Engineer: The target is a cytoplasmic protein from Bacteroidota, possibly a single domain of it: MKDIAKDEKYSELIEAIDLFELKDEVVEIRDRQKDRLITDIMRKFVVGNPRVWWLAFKKTPKNFSFDDEFQYKRINNFFNNDEQCYFITELDSIHIFKASVRNIIRIIGECSFFEYYVLDLGLDKLLCETEHGDLLFL

The starting design is a 66-residue minibinder: SPPTEEERAGSRALYRLQTLARVLLEDAEENDEDAEDPEEFVEDANELFREFSAKVKVARARRAAQ

Predicted starting complex, target first:
């Protein structure tokens, strides 16, 4: 019962992937590979084990929030549209996808709001949209 | 059809409500308080989110049919 809303958000995300016929272009990273990636990200960007990562970034992020509800449309201000990135969100559990920035923007745009992180594959840059409407960049 | 700005604002507000509910439940459990009341709040927040999401889904379908 308590996690029904989270299950619905995951289903909504999968439906968006299906809507745009992106199953071959948006690949979910699972199991050991997911766990290693989470460990690497937290080791590089996060202090301790916060409830959510943006509460405890090692460095002060820059805030680029825009005066609207479409922060996700600005992901391509930080990454190239064709660049492959990690797209990370915590729903019922942490889910990680590998996809182009163009496809990440399309998928988010079909969904109700959720917090997410976008990182380049080298883990050099991190972008986050928060529940407060902030667009945080490291 | 994608959510409108107002629909996205509404879903963000509900996301924040769900976050608050989860934090309050965790605080109640850590302090040996009766968690029944916090669990009811979490359940109510989830139901509100489902009701809102269903209304948004209907509104989007109606727009797509126009």
């Amino acid at each position: 019962m308590k996690d029904i809303a989270k299950d619905e958000k995951y289903s909504e995300l999968i439906e968006a992937i299906d809507l745009f016929e992106l199953k071959d272009e948006v690949v979910e990273i699972r199991d050991r590979q997911k766990d290693r990636l989470i460990t690497d990200i937290m080791r590089k960007f996060v202090v301790g084990n916060p409830r959510v990562w943006w509460l405890a970034f090692k460095k002060t992020p820059k805030n680029f929030s825009f005066d609207d509800e479409f922060q996700y449309k600005r992901i391509n201000n930080f990454f190239n549209n064709d660049e492959q990135c990690y797209f990370i969100t915590e729903l019922d559990s942490i889910h990680i996808f590998k996809a182009s920035v163009r496809n990440i923007i399309r998928i988010i745009g079909e969904c109700s709001f959720f917090e997410y992180y976008v990182l380049d594959l080298g883990l050099d840059k991190l972008l986050c949209e928060t529940e407060h409407g902030d667009l945080l960049f490291l | 059809s994608p959510p409108t700005e107002e629909e996205r604002a509404g879903s963000r507000a509900l996301y924040r409500l769900q976050t608050l509910a989860r934090v309050l439940l965790e605080d109640a459990e850590e302090n040996d308080e009766d968690a029944e009341d916090p669990e009811e709040f979490v359940e109510d927040a989830n139901e509100l989110f489902r009701e809102f999401s269903a209304k948004v889904k209907v509104a989007r379908a109606r727009r797509a049919a126009q």

How does it sit?

Analyst: All structures and outcomes here are computed, and none is measured. The binder's first helix runs from E5, beside the target's D68 to F70 loop, past target F113 and E131, to V23 at target R51. On its second helix, F49 and R50 meet target A5, E8 and K9, while R60 pairs with target E110.

Engineer: Do the binder mutations R8D, R22K and R60E make the association less stable?

Analyst: Yes, far less stable in the prediction, with no reliable pose. Binder R8 and R60 originally form salt bridges with target E129 and E110. Reversing both charges probably turns attraction into repulsion, though their effects can't be separated from the milder R22K.

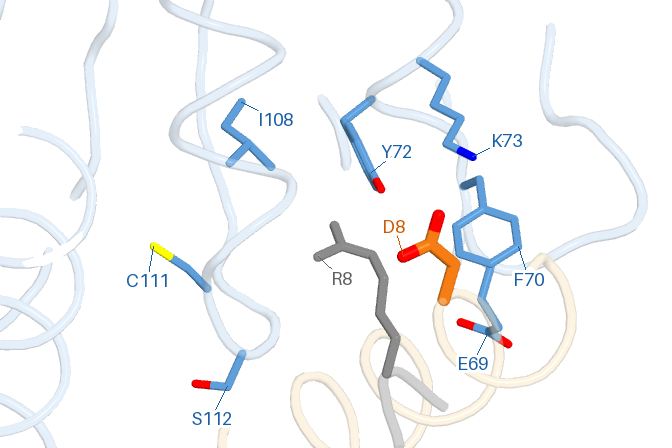
R8D overlaid on the earlier pose near target E69, F70 and Y72, with the old side chain gray, the new one orange and target residues blue. Each close-up shows one of several predicted models, with close polar atoms joined by dashes; the text follows the consensus of the predictions, so the two can differ.

Engineer: Gain, loss or no change from R12G?

Analyst: A large predicted loss. Binder R12 pairs with target E69, lies against F113, E131 and G133, and hydrogen-bonds to the E131 backbone. Glycine removes that side chain and may also loosen the helix. This mutation alone leaves the binder without a convincing placement.

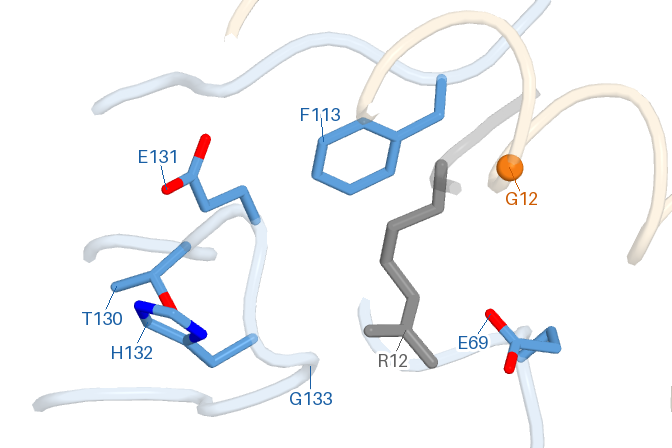
R12G overlaid on the earlier pose, beside target E69, F113 and E131.

Engineer: Would you keep or drop the variant with S1M, A9E and S11F?

Analyst: Drop it; predicted binding suffers badly, and the pose becomes uncertain. Binder A9 rests on target E69, which could repel a glutamate. Binder S11 hydrogen-bonds to the target's F113 backbone, as a phenylalanine side chain cannot. Either could matter, while binder S1 has little contact to lose.

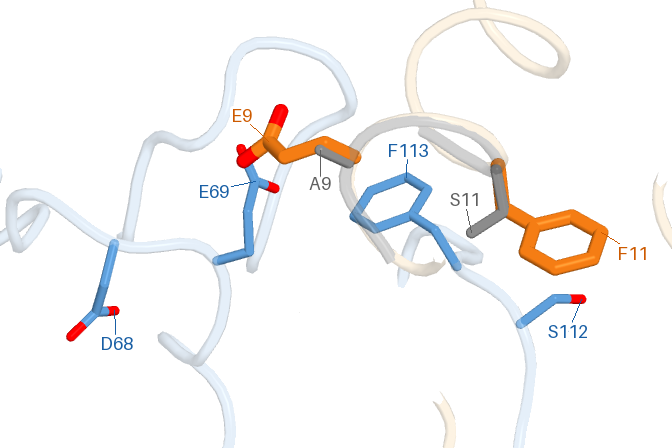
S11F and A9E overlaid on the earlier pose, near target E69, S112 and F113.

Engineer: Would the variant with S11D, A13E and E39R bind less well than the starting design?

Analyst: No, it is predicted to bind better, so all three carry forward. Binder D11 keeps the bond to the target's F113 backbone and adds a salt bridge to target K9, which binder Y15 now touches too. That plausibly explains the gain, since positions 13 and 39 make no lasting contact here, but D11 isn't tested alone.

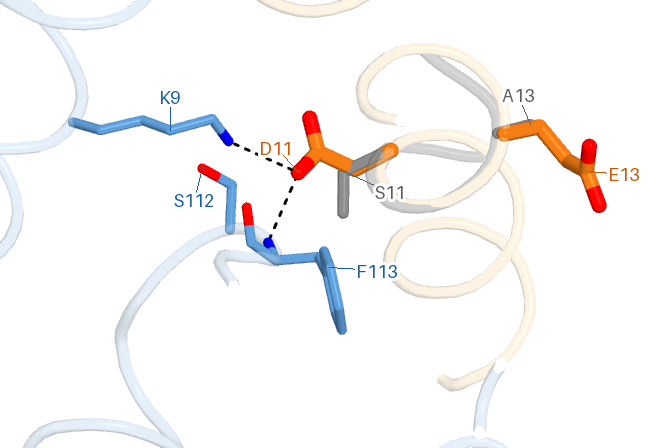
S11D and A13E, with target K9, S112 and F113.

Engineer: Does adding P3K, P38L and L48G destabilize the association?

Analyst: No, the modelled association becomes more stable, making this the best design so far. Binder position 3 trades packing against target E110 for a hydrogen bond to the C111 backbone. Binder R12 gains bonds to target Q71, E129 and T130, while it and T19 lose hydrogen bonds to target E131. Binder positions 38 and 48 stay out of steady contact, and no single mutation can take the credit.

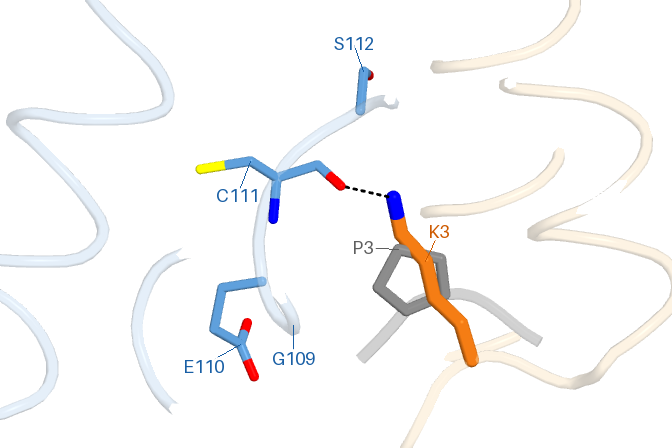
P3K beside target G109, E110, C111 and S112.

Engineer: Is E5D a gain, a loss or no change?

Analyst: Essentially no predicted change, so E5 stays. The shorter acid still lies along target D68, E69 and F70 and bonds to the E69 backbone. Binder R12 swaps its newly gained bonds for others nearby, suggesting those particular partners are dispensable.

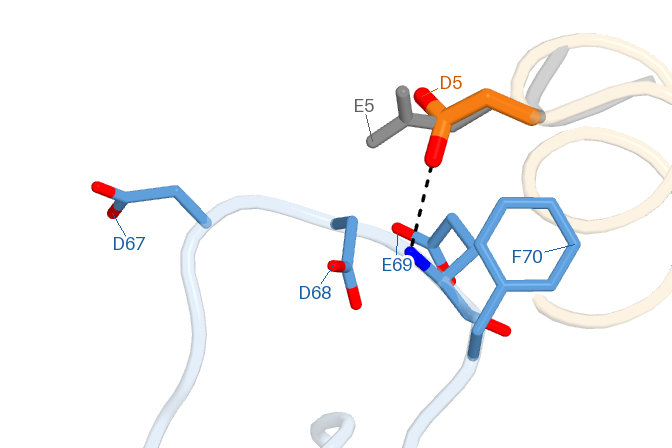
E5D beside target D68, E69 and F70.

Engineer: Keep the N46Y variant or drop it?

Analyst: Drop it; computed binding falls sharply. Binder N46 sits against target A5, whereas tyrosine only grazes it, and contacts around binder K3 rearrange. The ring may be too bulky to fit without shifting the binder.

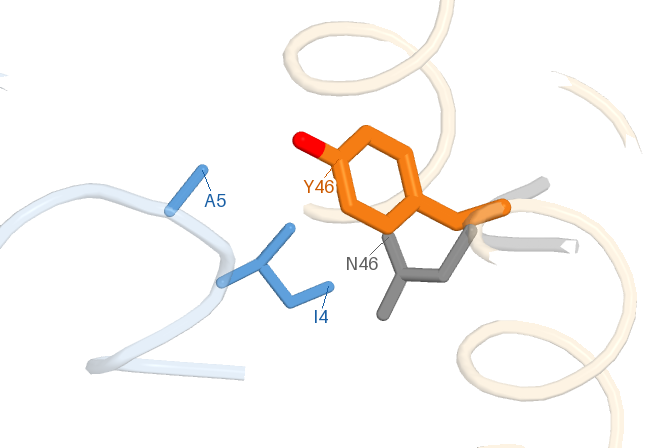
N46Y near target I4 and A5, with the old binder overlaid on the new pose.

Engineer: Would a variant with Y15L, T19R and R22Y bind less well than the best design so far?

Analyst: Yes, far less well, the prediction says. Binder Y15 spans target F113, F114, E115 and E131; leucine reaches only F113. Binder Y22 touches target D3 but loses arginine's salt bridge to it. Binder R19 gains salt bridges to target E115 and E131, apparently too little to compensate.

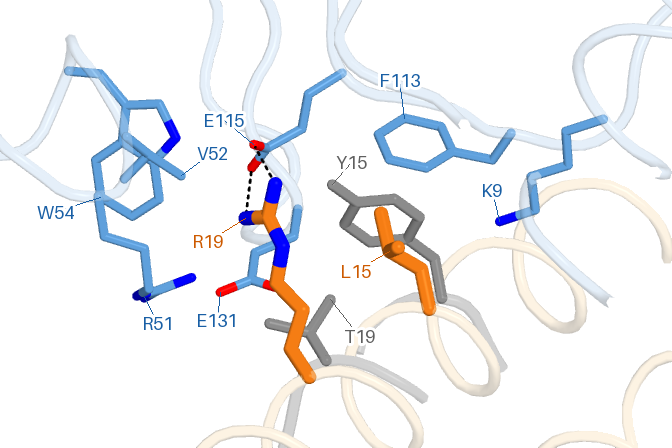
Y15L and T19R, with target R51, F113, E115 and E131.

Engineer: Do R8E, T19S and S53A make the complex less stable?

Analyst: Yes, it is predicted to be much less stable. Binder E8 hydrogen-bonds to target Y72 but loses arginine's bond to the target's E69 backbone. Binder S19 gains a bond to target E131, and position 53 remains marginal. Another negative charge beside an acidic loop is the likeliest cause, though it isn't isolated.

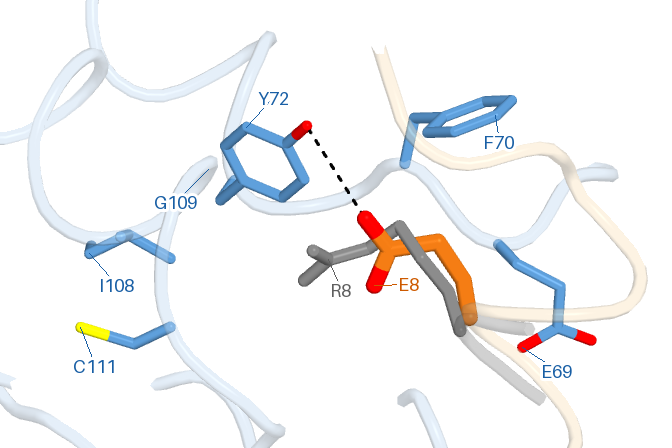
R8E among target E69, F70 and Y72.

Engineer: Gain, loss or no change from Y15R, R22W and R50P?

Analyst: A heavy computed loss, with no dependable pose. The mutations remove binder Y15's broadly packed ring and two arginines that pair with target D3 and E8. Proline may also distort the second helix, so several causes are possible.

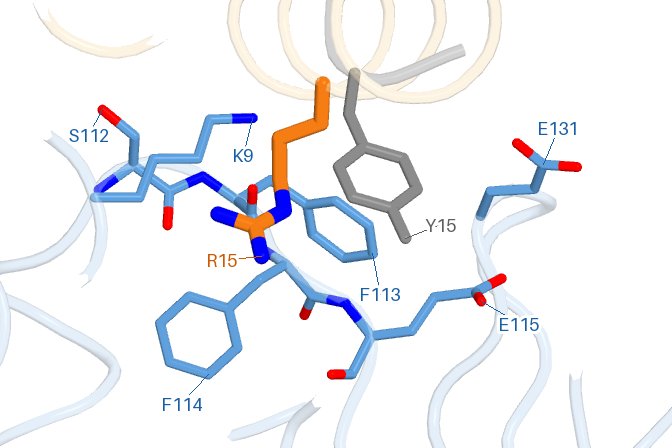
Y15R overlaid on the earlier pose, near target F113, F114, E115 and E131.

Engineer: Would you keep the variant with E5K, Y15M and V23Q, or drop it?

Analyst: Drop it; binding is expected to suffer greatly. Binder K5 still lies along the acidic loop, its backbone partner moving from target E69 to D67. Binder M15 misses target F114, and binder Q23 only brushes target R51, where valine packs. Thinner packing may be responsible.

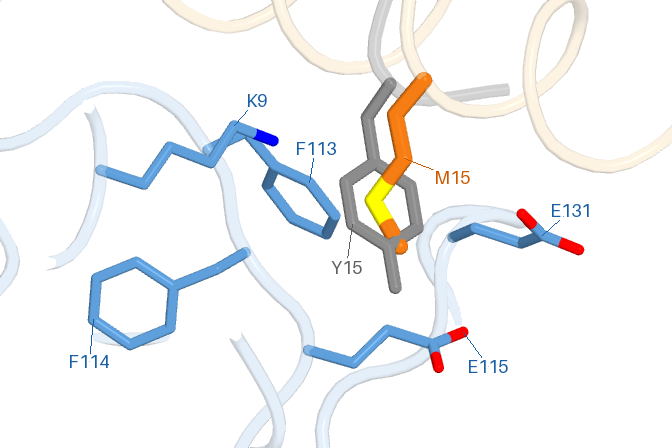
Y15M with target F113, F114, E115 and E131.

Engineer: Would R16M, F49V and R60Y give weaker binding than the best design so far?

Analyst: Yes, much weaker in the model. Binder M16 still touches target E131, but valine loses all of binder F49's packing against target A5, K9 and S112. Binder Y60 gives up the salt bridge to target E110. The second helix seems to lose its hold in two places.

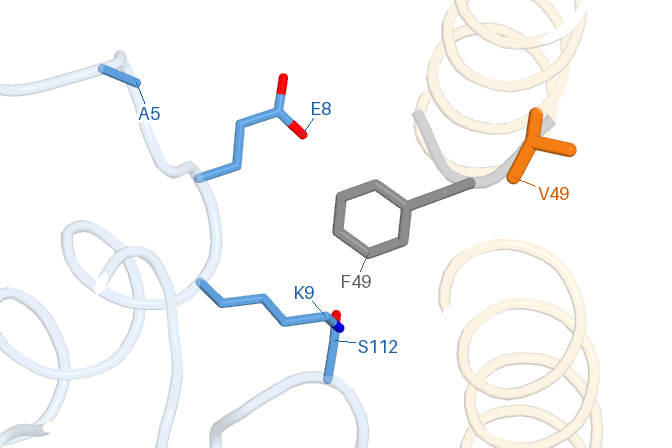
F49V with target A5, E8, K9 and S112.

Engineer: Is the association less stable with T4V, E5F and R8F?

Analyst: Yes, predicted stability drops steeply, and no trustworthy pose emerges. Binder E5 and R8 both hydrogen-bond to the target's E69 backbone, while binder T4 hardly reaches target F70. Hydrophobic side chains probably can't replace those polar contacts, even with an aromatic neighbour available.

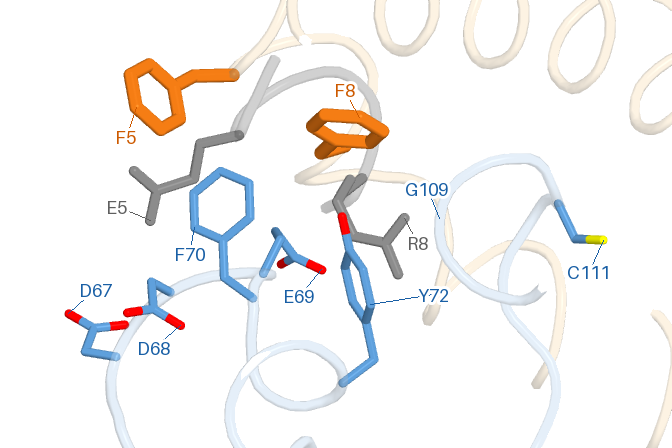
E5F and R8F near target D68, E69, F70 and Y72.

Engineer: Do R12N, R16T and T19N bring a gain, a loss or no change?

Analyst: A large loss, as modelled. Binder N12 retains only packing against target F113, giving up the salt bridges to target E69 and E129. Binder T16 hydrogen-bonds to target E131, which binder N19 merely skims. Together with R12G, this suggests position 12 needs arginine's reach and charge.

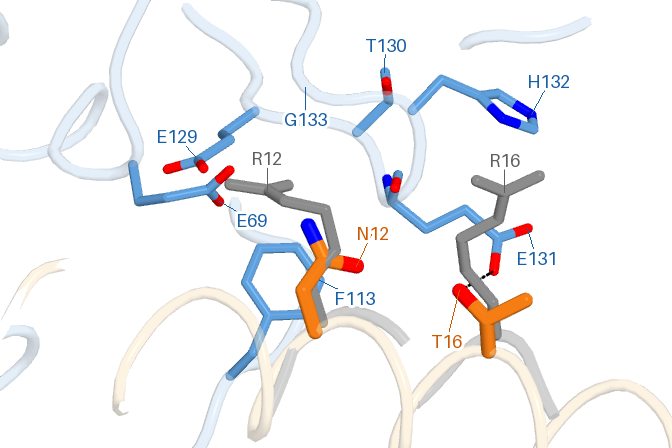
R12N and R16T, with target E69, F113, E129 and E131.

Engineer: And the F49W variant: keep or drop?

Analyst: Keep it; predicted binding improves, and it becomes the best design so far. Tryptophan preserves the packing against target A5, K9 and S112, extends it to target E8, and hydrogen-bonds to S112. A larger ring with a hydrogen-bond donor appears to suit this partly polar patch.

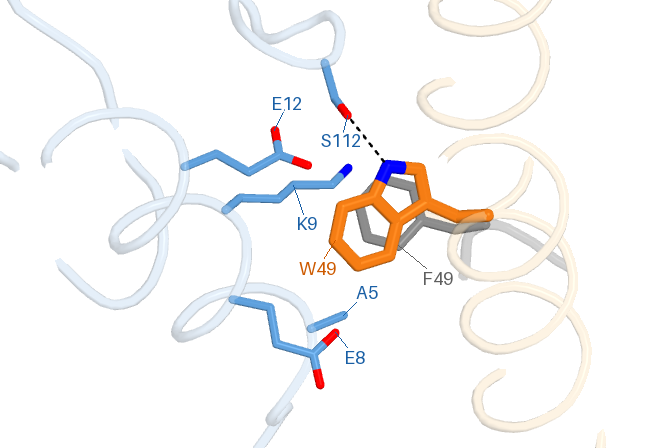
F49W among target A5, E8, K9 and S112.

Engineer: Would the variant with K3P, R39E and W49F bind less well than that?

Analyst: Yes, it is expected to bind less well. All three restore starting residues. Binder P3 loses the bond to the target's C111 backbone, E39 loses a contact that R39 now makes with target M1, and F49 loses target E8 and S112. The single F49W result suggests that last reversal contributes.

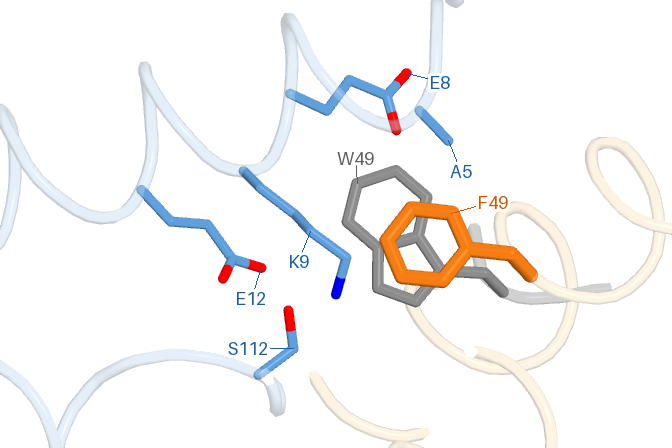
W49F among target A5, E8, K9 and S112.

Engineer: Which design is best overall?

Analyst: The one carrying P3K, S11D, A13E, P38L, E39R, L48G and F49W. It has a confidently modelled interface and is predicted to bind far better than the start: SPKTEEERAGDRELYRLQTLARVLLEDAEENDEDAEDLREFVEDANEGWREFSAKVKVARARRAAQ

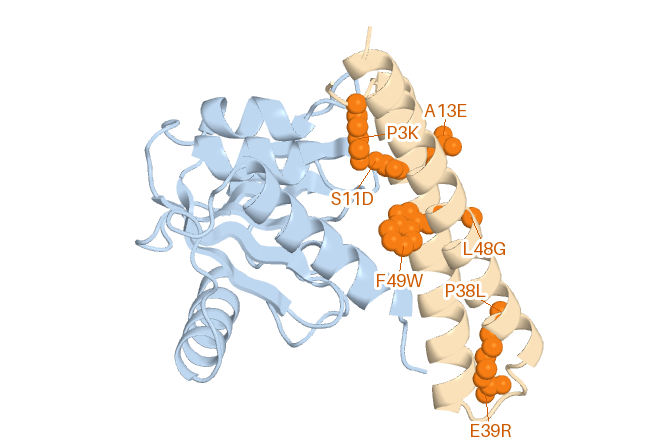
The final complex, with the target pale blue, the binder pale orange and side chains that differ from the start as orange spheres.

Engineer: What does this target want from a binder?

Analyst: On the first helix, the predictions favor arginines facing the acidic loops: most clearly R12, between target E69 and E131, and probably R8. They favor Y15 across target F113 to E115, though its replacements all come with other mutations. Either acid works at binder position 5, and a small polar residue seems to suit 11, although D11's salt bridge is absent from the final model.

On the second helix, they favor tryptophan over phenylalanine at 49 and compact asparagine over tyrosine at 46, each shown by a single mutation. Binder R22, R50 and R60 pair with target D3, E8 and E110, with support only from combined mutations, as for binder K3.

The predictions argue against shortening R12 or putting a bulky ring at 46. More tentatively, they disfavor acids at binder positions 8, 9 and 60, greasy replacements for the polar residues at 5, 8 and 11, proline within the second helix, and giving up the aromatic rings at 15 and 49.